Mutating a minibinder against a Microbacterium DUF559 protein

An arginine on a helix stood out among the prolines, leucines and phenylalanines of the binding site on the target, a DUF559 domain-containing protein from Microbacterium. A 65-residue minibinder was modelled against this site. All structures and outcomes below were computed, and none was checked by experiment.

Target sequence: MRAPHPRSLIVHPIDALAHAVECQSPRAAIASIDSALNMGLLREDELDELFAAVAAPKRVLRAHIDGRAEAGTETFVRLIARSLGGRVHLQVVVPGVGRVDAVVDGWLVVECDSKAHHSGWDAQLADRRRDLALAALGMACIRPAAEDILFRPEVVVAAISGMLRGLGPRT

Starting binder sequence: MKGFERIKKVIYLTEDEIVVVDENGKERRFPKENVEIFRDEDGKISALFALDEDTGDLYILLVER

The two are predicted to dock like this:
Amino acid sequence: MRAPHPRSLIVHPIDALAHAVECQSPRAAIASIDSALNMGLLREDELDELFAAVAAPKRVLRAHIDGRAEAGTETFVRLIARSLGGRVHLQVVVPGVGRVDAVVDGWLVVECDSKAHHSGWDAQLADRRRDLALAALGMACIRPAAEDILFRPEVVVAAISGMLRGLGPRT
Amino acid sequence: MKGFERIKKVIYLTEDEIVVVDENGKERRFPKENVEIFRDEDGKISALFALDEDTGDLYILLVER
């Protein structure tokens, strides 16, 4: 007797992600694929197969995929900063500071604030000290809340735009 | 700046298209499935993220107040 098996309940990651591309907003689809790469559910060498299963108009999304994003909010910040003309690196180790979520143009740190809602004064103090350490290196830091990144991105756009237009390290 | 524009308003939200007016009064059209709409606390559209299927660019469209 053959039991209904996890095989019938297991969707191949490529099929699930191709469906997500068809059903989700463009940025949500990008975030889903980024997350799958980051978690190891999808390999980089499987991207060709994934986008072959995607309808032709949506294949342009491939250019935005970056598996270094650990969370959808990091994907969304990257997309905002790139649309504003910034060069973006995710998950950057900064000497003397540690790992930061994103660096724009080599100087603007963007910390996607998904951790602040779990912390007290000691965590806030650590963040303030990190900000000073970044400033000593000529880097600024902004900490958009996840709620703003997700639901009020115009606030994040205004902040990054203002930083990029008005501030920057000088040689 | 590529991919970022200020717009005066959204004209249409049909089943198929979203039409916006840029700062110069020029209309831009996007298939609705390529646009994500964001609203402020008053329910007014404040921003759009729009995919250009021809270039792959994602446009951030901020609605001017």
């Amino acid at each position: 007797m053959r039991a209904p098996h996890p095989r019938s309940l297991i969707v191949h990651p490529i099929d699930a992600l191709a469906h997500a591309v068809e059903c989700q907003s463009p940025r949500a689809a990008i975030a889903s694929i980024d997350s799958a790469l980051n978690m190891g559910l999808l390999r980089e060498d499987e991207l060709d197969e994934l986008f072959a299963a995607v309808a032709a108009p949506k294949r342009v999304l491939r250019a935005h995929i970056d598996g270094r994003a650990e969370a959808g909010t990091e994907t969304f910040v990257r997309l905002i900063a790139r649309s504003l003309g910034g060069r973006v690196h995710l998950q950057v180790v900064v000497p003397g500071v540690g790992r930061v979520d994103a660096v724009v143009d080599g100087w603007l740190v963007v910390e996607c604030d998904s951790k602040a809602h779990h912390s007290g004064w000691d965590a806030q103090l650590a963040d303030r000290r990190r900000d000073l350490a970044l400033a000593a290196l000529g880097m600024a830091c902004i900490r958009p809340a996840a709620e703003d990144i997700l639901f009020r991105p115009e606030v994040v756009v205004a902040a990054i735009s203002g930083m990029l237009r008005g501030l920057g390290p000088r040689t | 700046m590529k991919g970022f524009e200020r717009i005066k308003k959204v004209i249409y939200l049909t089943e198929d298209e979203i039409v916006v007016v840029d700062e110069n009064g020029k209309e831009r059209r996007f298939p609705k499935e390529n646009v994500e709409i964001f609203r402020d606390e008053d329910g007014k559209i404040s921003a759009l993220f729009a995919l250009d299927e021809d270039t792959g660019d994602l446009y951030i469209l901020l609605v001017e107040r």

The binder laid its strands across a mostly helical surface. Binder E36, F38 and F49 gathered around that arginine, target R27, while binder L51, L58 and I60 covered neighboring nonpolar patches. Each design was made from the best one so far, called the reference, and compared with it. Mutations always refer to the binder.

1. G3I added a branched side chain to a loop glycine that only grazed target S83. Predicted affinity was essentially unchanged, and the starting design remained the reference. I3 packed against S83, but a small polar serine probably offered too little nonpolar surface to reward an isoleucine.

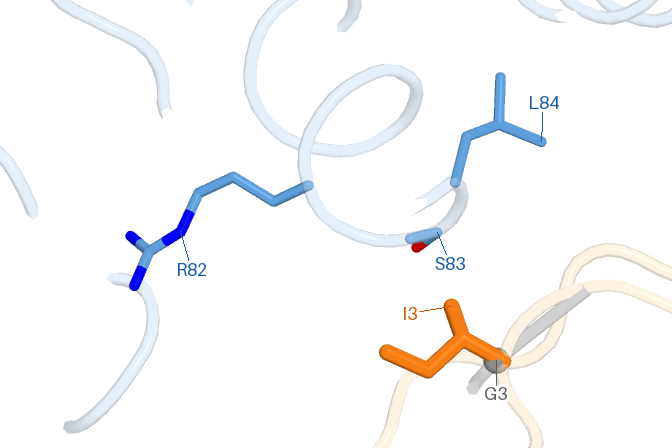
G3I beside target R82, S83 and L84, with the old side chain in gray, the new one in orange and target residues in blue, as in all the close-ups. These views use one predicted model apiece and draw its polar contacts as dashes; the text goes by what most predictions agree on, which may be fewer bonds.

2. E36L and F38Y altered two residues on the fourth strand. E36 had formed a hydrogen bond to target S25 and a salt bridge to R27, packing against both, while F38 lay against target R27, F151 and P153. Predicted affinity decreased sharply, and the pair was discarded. The binder could no longer be placed reliably on the target. Leucine can make neither of the glutamate's polar bonds, and tyrosine brings a hydroxyl toward a largely nonpolar patch, so either mutation could have been responsible.

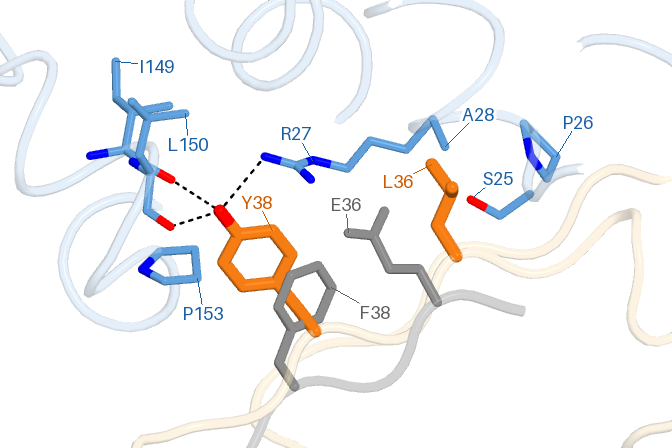
E36L and F38Y with target S25, P26, R27, L150 and P153.

3. R39P changed a fourth-strand residue with no lasting target contact, and L51I changed a fifth-strand leucine that rested on target P26, V60 and L61. The combination was computed to be unfavorable and was dropped. I51 kept P26 and L61 but lost V60, and P39 likewise made no stable contact. Binder M1 reached target R82, but the hydrogen bonds from binder N34 to target K58 and from binder S46 to target E154 disappeared. Isoleucine's earlier branch may have fitted less well, or proline, which lacks a backbone NH, may have distorted the sheet.

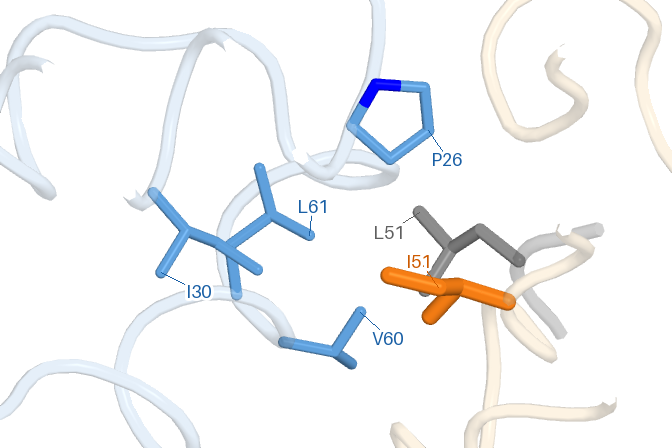
L51I with target P26, I30, V60 and L61.

4. E36Y, made alone, replaced the glutamate that bonded to target S25 and R27. It was predicted to diminish binding greatly and was not kept. No dependable bound arrangement emerged. An aromatic ring can stack against arginine, but here it apparently could not stand in for a carboxylate that both paired with the charge of R27 and accepted a hydrogen bond from S25.

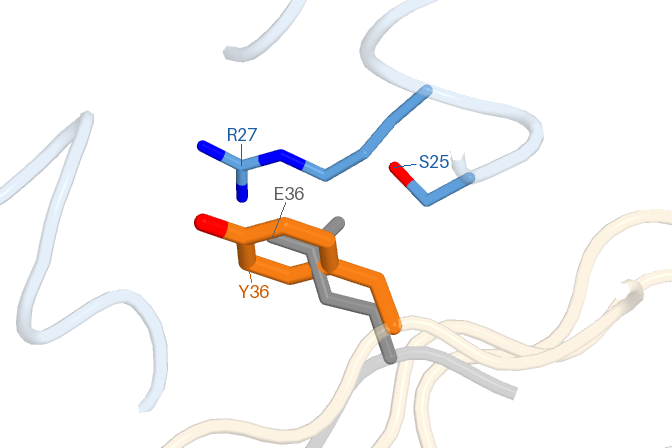
E36Y with target S25 and R27.

5. M1V changed the first residue, which had no persistent contact, and F49W enlarged a fifth-strand ring that touched target R27, I80 and P153. Predicted affinity stayed about level, so the reference stood. V1 also lacked a steady partner, while W49 kept the old contacts and added target L79. The site seemed to have room for a larger aromatic group, although the added contact brought no evident benefit to this design.

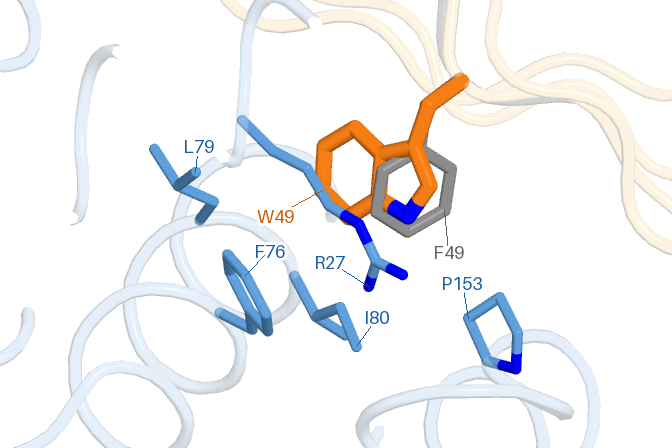
F49W with target R27, F76, L79, I80 and P153.

6. E33W placed a large ring at a loop position whose backbone had hydrogen bonded to target K58. The mutation was computed to be roughly neutral and was not adopted. The hydrogen bond was gone, and W33 only brushed target Q24, P26 and K58. This position probably lay at the rim, where neither residue contributed much.

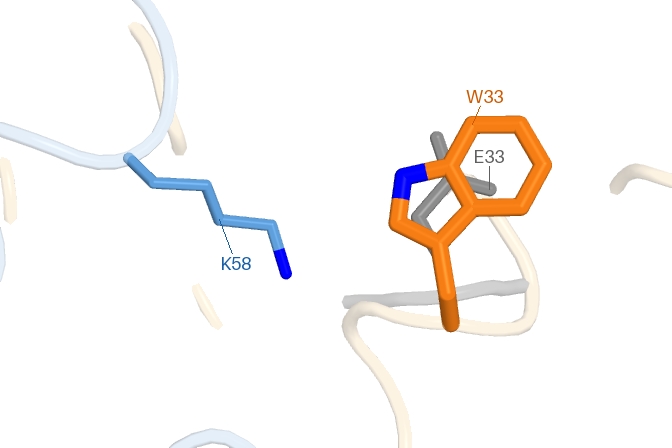
E33W with target K58.

7. N34I and E53Y changed two loop residues, the first hydrogen bonded to target K58 and the second packed against target P57. Predicted affinity was lower, and neither mutation was carried forward. I34 gave up the hydrogen bond for a glancing contact with target P26, Y53 stayed on P57, and binder L51 slipped off P26. Trading a polar bond for so little packing was a plausible cause, though the tyrosine may have shared the blame.

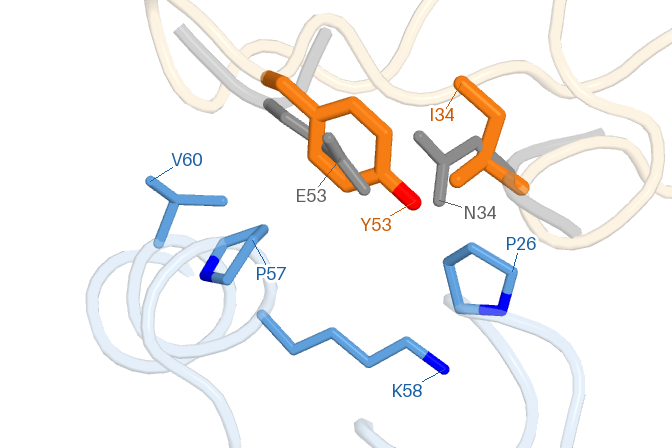
N34I and E53Y with target P26, P57, K58 and V60.

8. F38L removed the ring that lay on target R27, F151 and P153, and A47P replaced a fifth-strand alanine that scarcely reached target E154. Predicted affinity fell steeply, and the design was set aside. L38 held only P153, which P47 also touched. Binder S46 lost its hydrogen bond to E154, and binder F49 and L62 came away from target I80 and V157, respectively. The smaller leucine probably left the patch underfilled, and a proline within the strand may have displaced its neighbors.

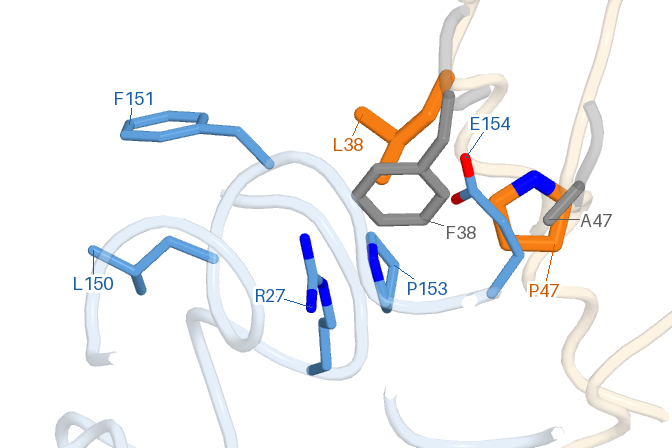
F38L and A47P with target R27, L150, F151, P153 and E154.

9. F49Y added a hydroxyl to the ring that touched target R27, I80 and P153, and E53K reversed the charge of the residue on target P57. Together they were computed to be strongly unfavorable and were rejected. The position of the binder became uncertain. Since tryptophan had been tolerated at position 49, size alone was an unlikely explanation. A hydroxyl buried without a partner, or a lysine brought near target K58, could each have been costly.

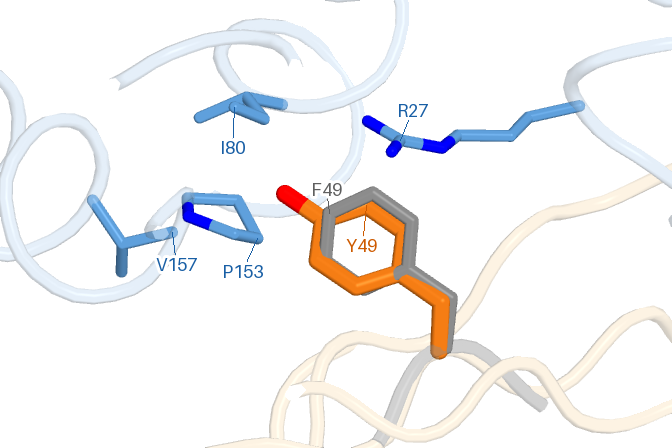
F49Y laid onto the pose of the earlier design, with target R27, I80, P153 and V157.

10. E36D shortened the acidic side chain that engaged target S25 and R27, and G56D replaced a sixth-strand glycine whose backbone hydrogen bonded to target H64. The pair was predicted to diminish binding severely and was not retained. The model found no trustworthy docking arrangement. Aspartate kept the charge at position 36 but, being one methylene shorter, may have failed to reach its partners. The new side chain at position 56 was an equally possible cause.

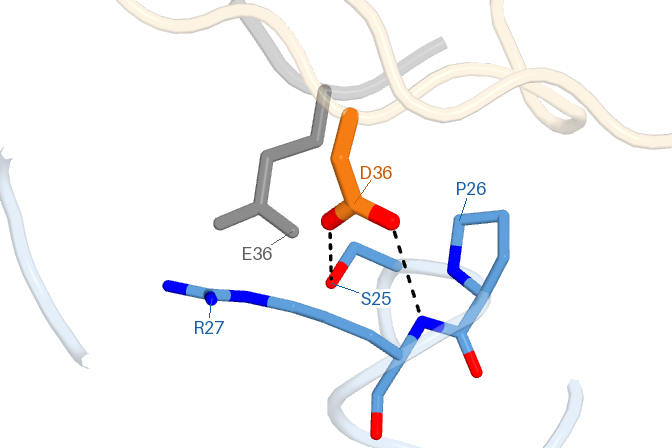
E36D with target S25, P26 and R27.

11. E36R put a positive charge in place of the glutamate paired with target R27, and E53Y again changed the residue on target P57. Predicted affinity was much lower, leaving the reference as it was. Once more the binder had no well-defined placement. E53Y had been compatible with a defined complex in design 7, so suspicion fell mainly on R36, which would be expected to repel R27.

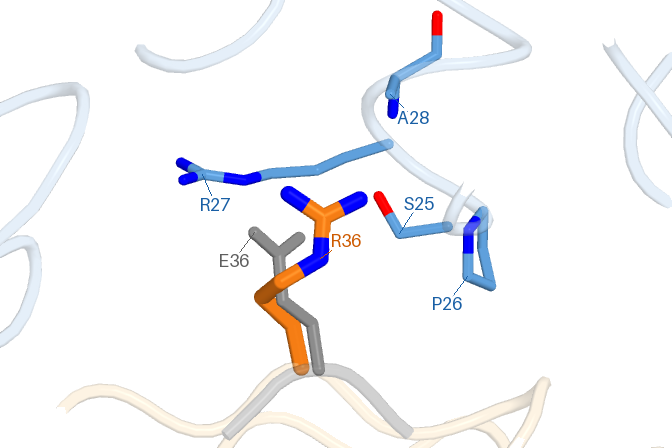
E36R laid onto the pose of the earlier design, with target S25, P26, R27 and A28.

12. K2H changed a loop lysine that lightly touched target R82 and S83, and A47M lengthened the alanine at the edge of target E154. Predicted affinity increased, and this design became the reference. H2 packed against target G85, while M47 spread over target P153, E154 and V157. Binder F49 shifted from target I80 and P153 to L79, and binder L62 left V157. The flexible methionine plausibly filled space that alanine had left open, without the backbone restriction of proline. Removing a lysine near R82 may also have helped, and the two effects could not be separated.

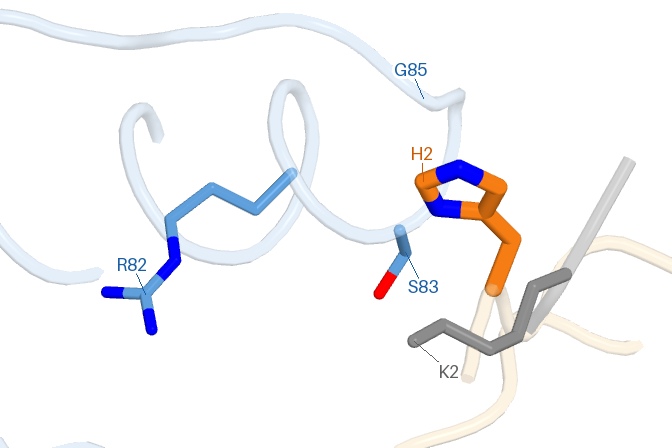
K2H with target R82, S83 and G85.

13. F38L was now combined with G56S. In the new reference, F38 lay on target R27 and P153, and the G56 backbone still bonded to target H64. Predicted affinity decreased markedly, and both mutations were dropped. S56 preserved the backbone bond, but L38 touched only P153. Binder F49 moved back from target L79 to I80 and P153, and binder S46 lost hold of target E154. The resemblance to design 8 suggested that position 38 needed its ring, although F38L was never tested alone and the serine may have contributed.

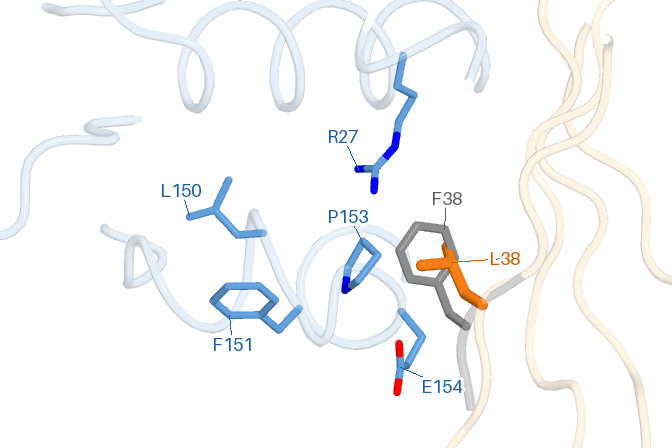
F38L with target R27, L150, F151, P153 and E154.

14. G3N replaced the loop glycine, which in this reference formed a hydrogen bond with target S83, backbone to backbone. The mutation was predicted to boost binding, and it joined K2H and A47M in a new reference. N3 packed against S83 in place of that bond. A polar amide may have suited this spot better than isoleucine had, but design 1 had a different background, and the contacts alone did not explain the gain.

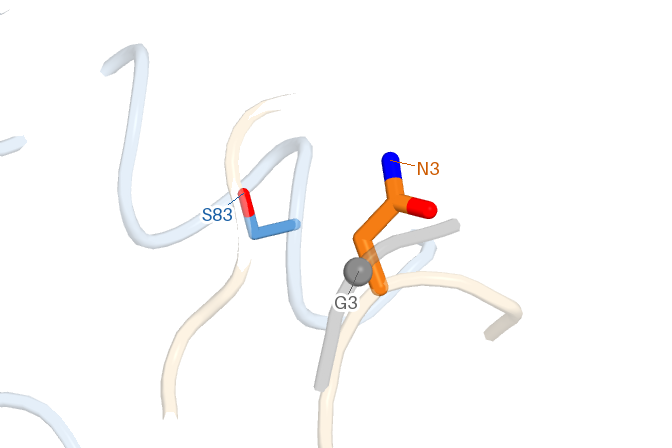
G3N with target S83.

15. Y59K changed a sixth-strand tyrosine that had no consistent contact with the target. Predicted affinity hardly moved, and the reference was retained. K59 only skimmed target S83, and binder R6 came near the like charge of target R165, as it had at the start. Lying between the interface residues L58 and I60 of the binder, this side chain probably pointed mostly away from the target.

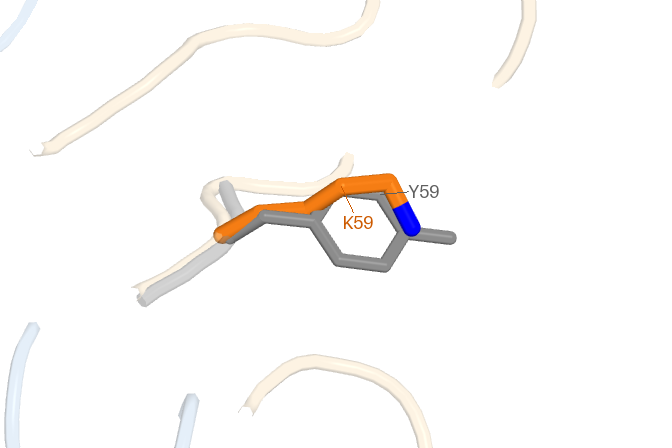
Y59K, with no target residue close enough to be drawn.

16. G56I, made alone, put a bulky side chain on the glycine whose backbone bonded to target H64. It was computed to be highly unfavorable and was discarded. I56 packed on target V60 but lost the bond to H64, which binder D57 took up instead. Binder F38 and F49 both left target F76, and binder L58 replaced L51 against target P26. Such widespread shifts suggested that the position needed glycine's small size or backbone freedom, consistent with the poor predictions for the designs carrying aspartate or serine there.

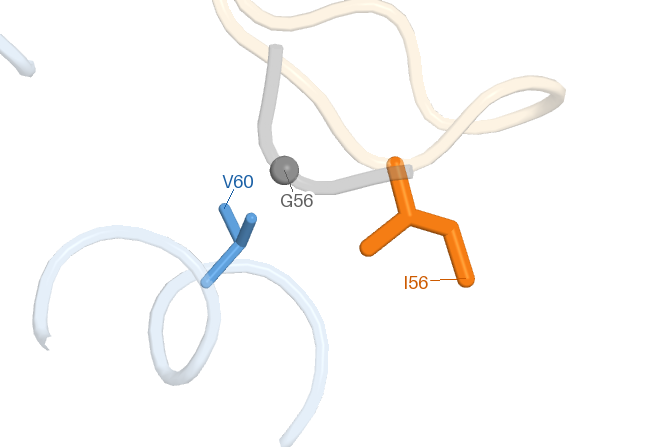
G56I with target V60.

The best design overall was design 14, carrying K2H, G3N and A47M. Its predicted affinity was much higher than that of the starting binder, and its interface was modelled with confidence.

Final binder sequence: MHNFERIKKVIYLTEDEIVVVDENGKERRFPKENVEIFRDEDGKISMLFALDEDTGDLYILLVER

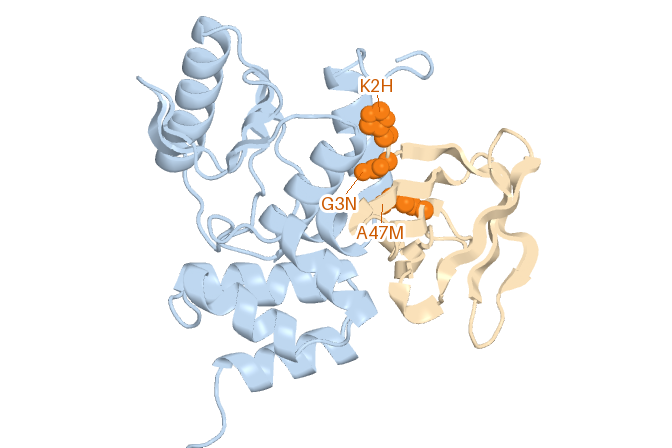
The final complex, with the target in pale blue, the binder in pale orange and the side chains that differ from the start as orange spheres.

For this target, the predictions favored a glutamate at binder position 36 to engage target S25 and R27, since every design that replaced it lost a reliable placement. Beside it they favored phenylalanine at 38, against target F76 and P153, and phenylalanine at 49, against target R27, F76 and L79, with tryptophan tolerated there in the starting background. Aliphatic side chains completed the nonpolar surface: binder M47 on target P153 and V157, binder L51 on target P26, V60 and L61, binder L58 on target L79, and binder I60 on target I80, L84 and V157. Hydrogen bonds tied binder S46 to target E154, and the backbones of binder G56 and L58 to target H64 and S83, respectively. At the edge, the predictions favored asparagine at 3 and, jointly with M47, histidine at 2, while positions 1, 33 and 59 accepted the changes tried.

The clearest things to avoid were tyrosine at 36 and isoleucine at 56, each predicted to be very costly alone. On the weaker evidence of paired mutations, the predictions also argued against other replacements at those positions, leucine or tyrosine at 38, prolines within the strands, tyrosine at 49 together with lysine at 53, and giving up the polar side chain at 34.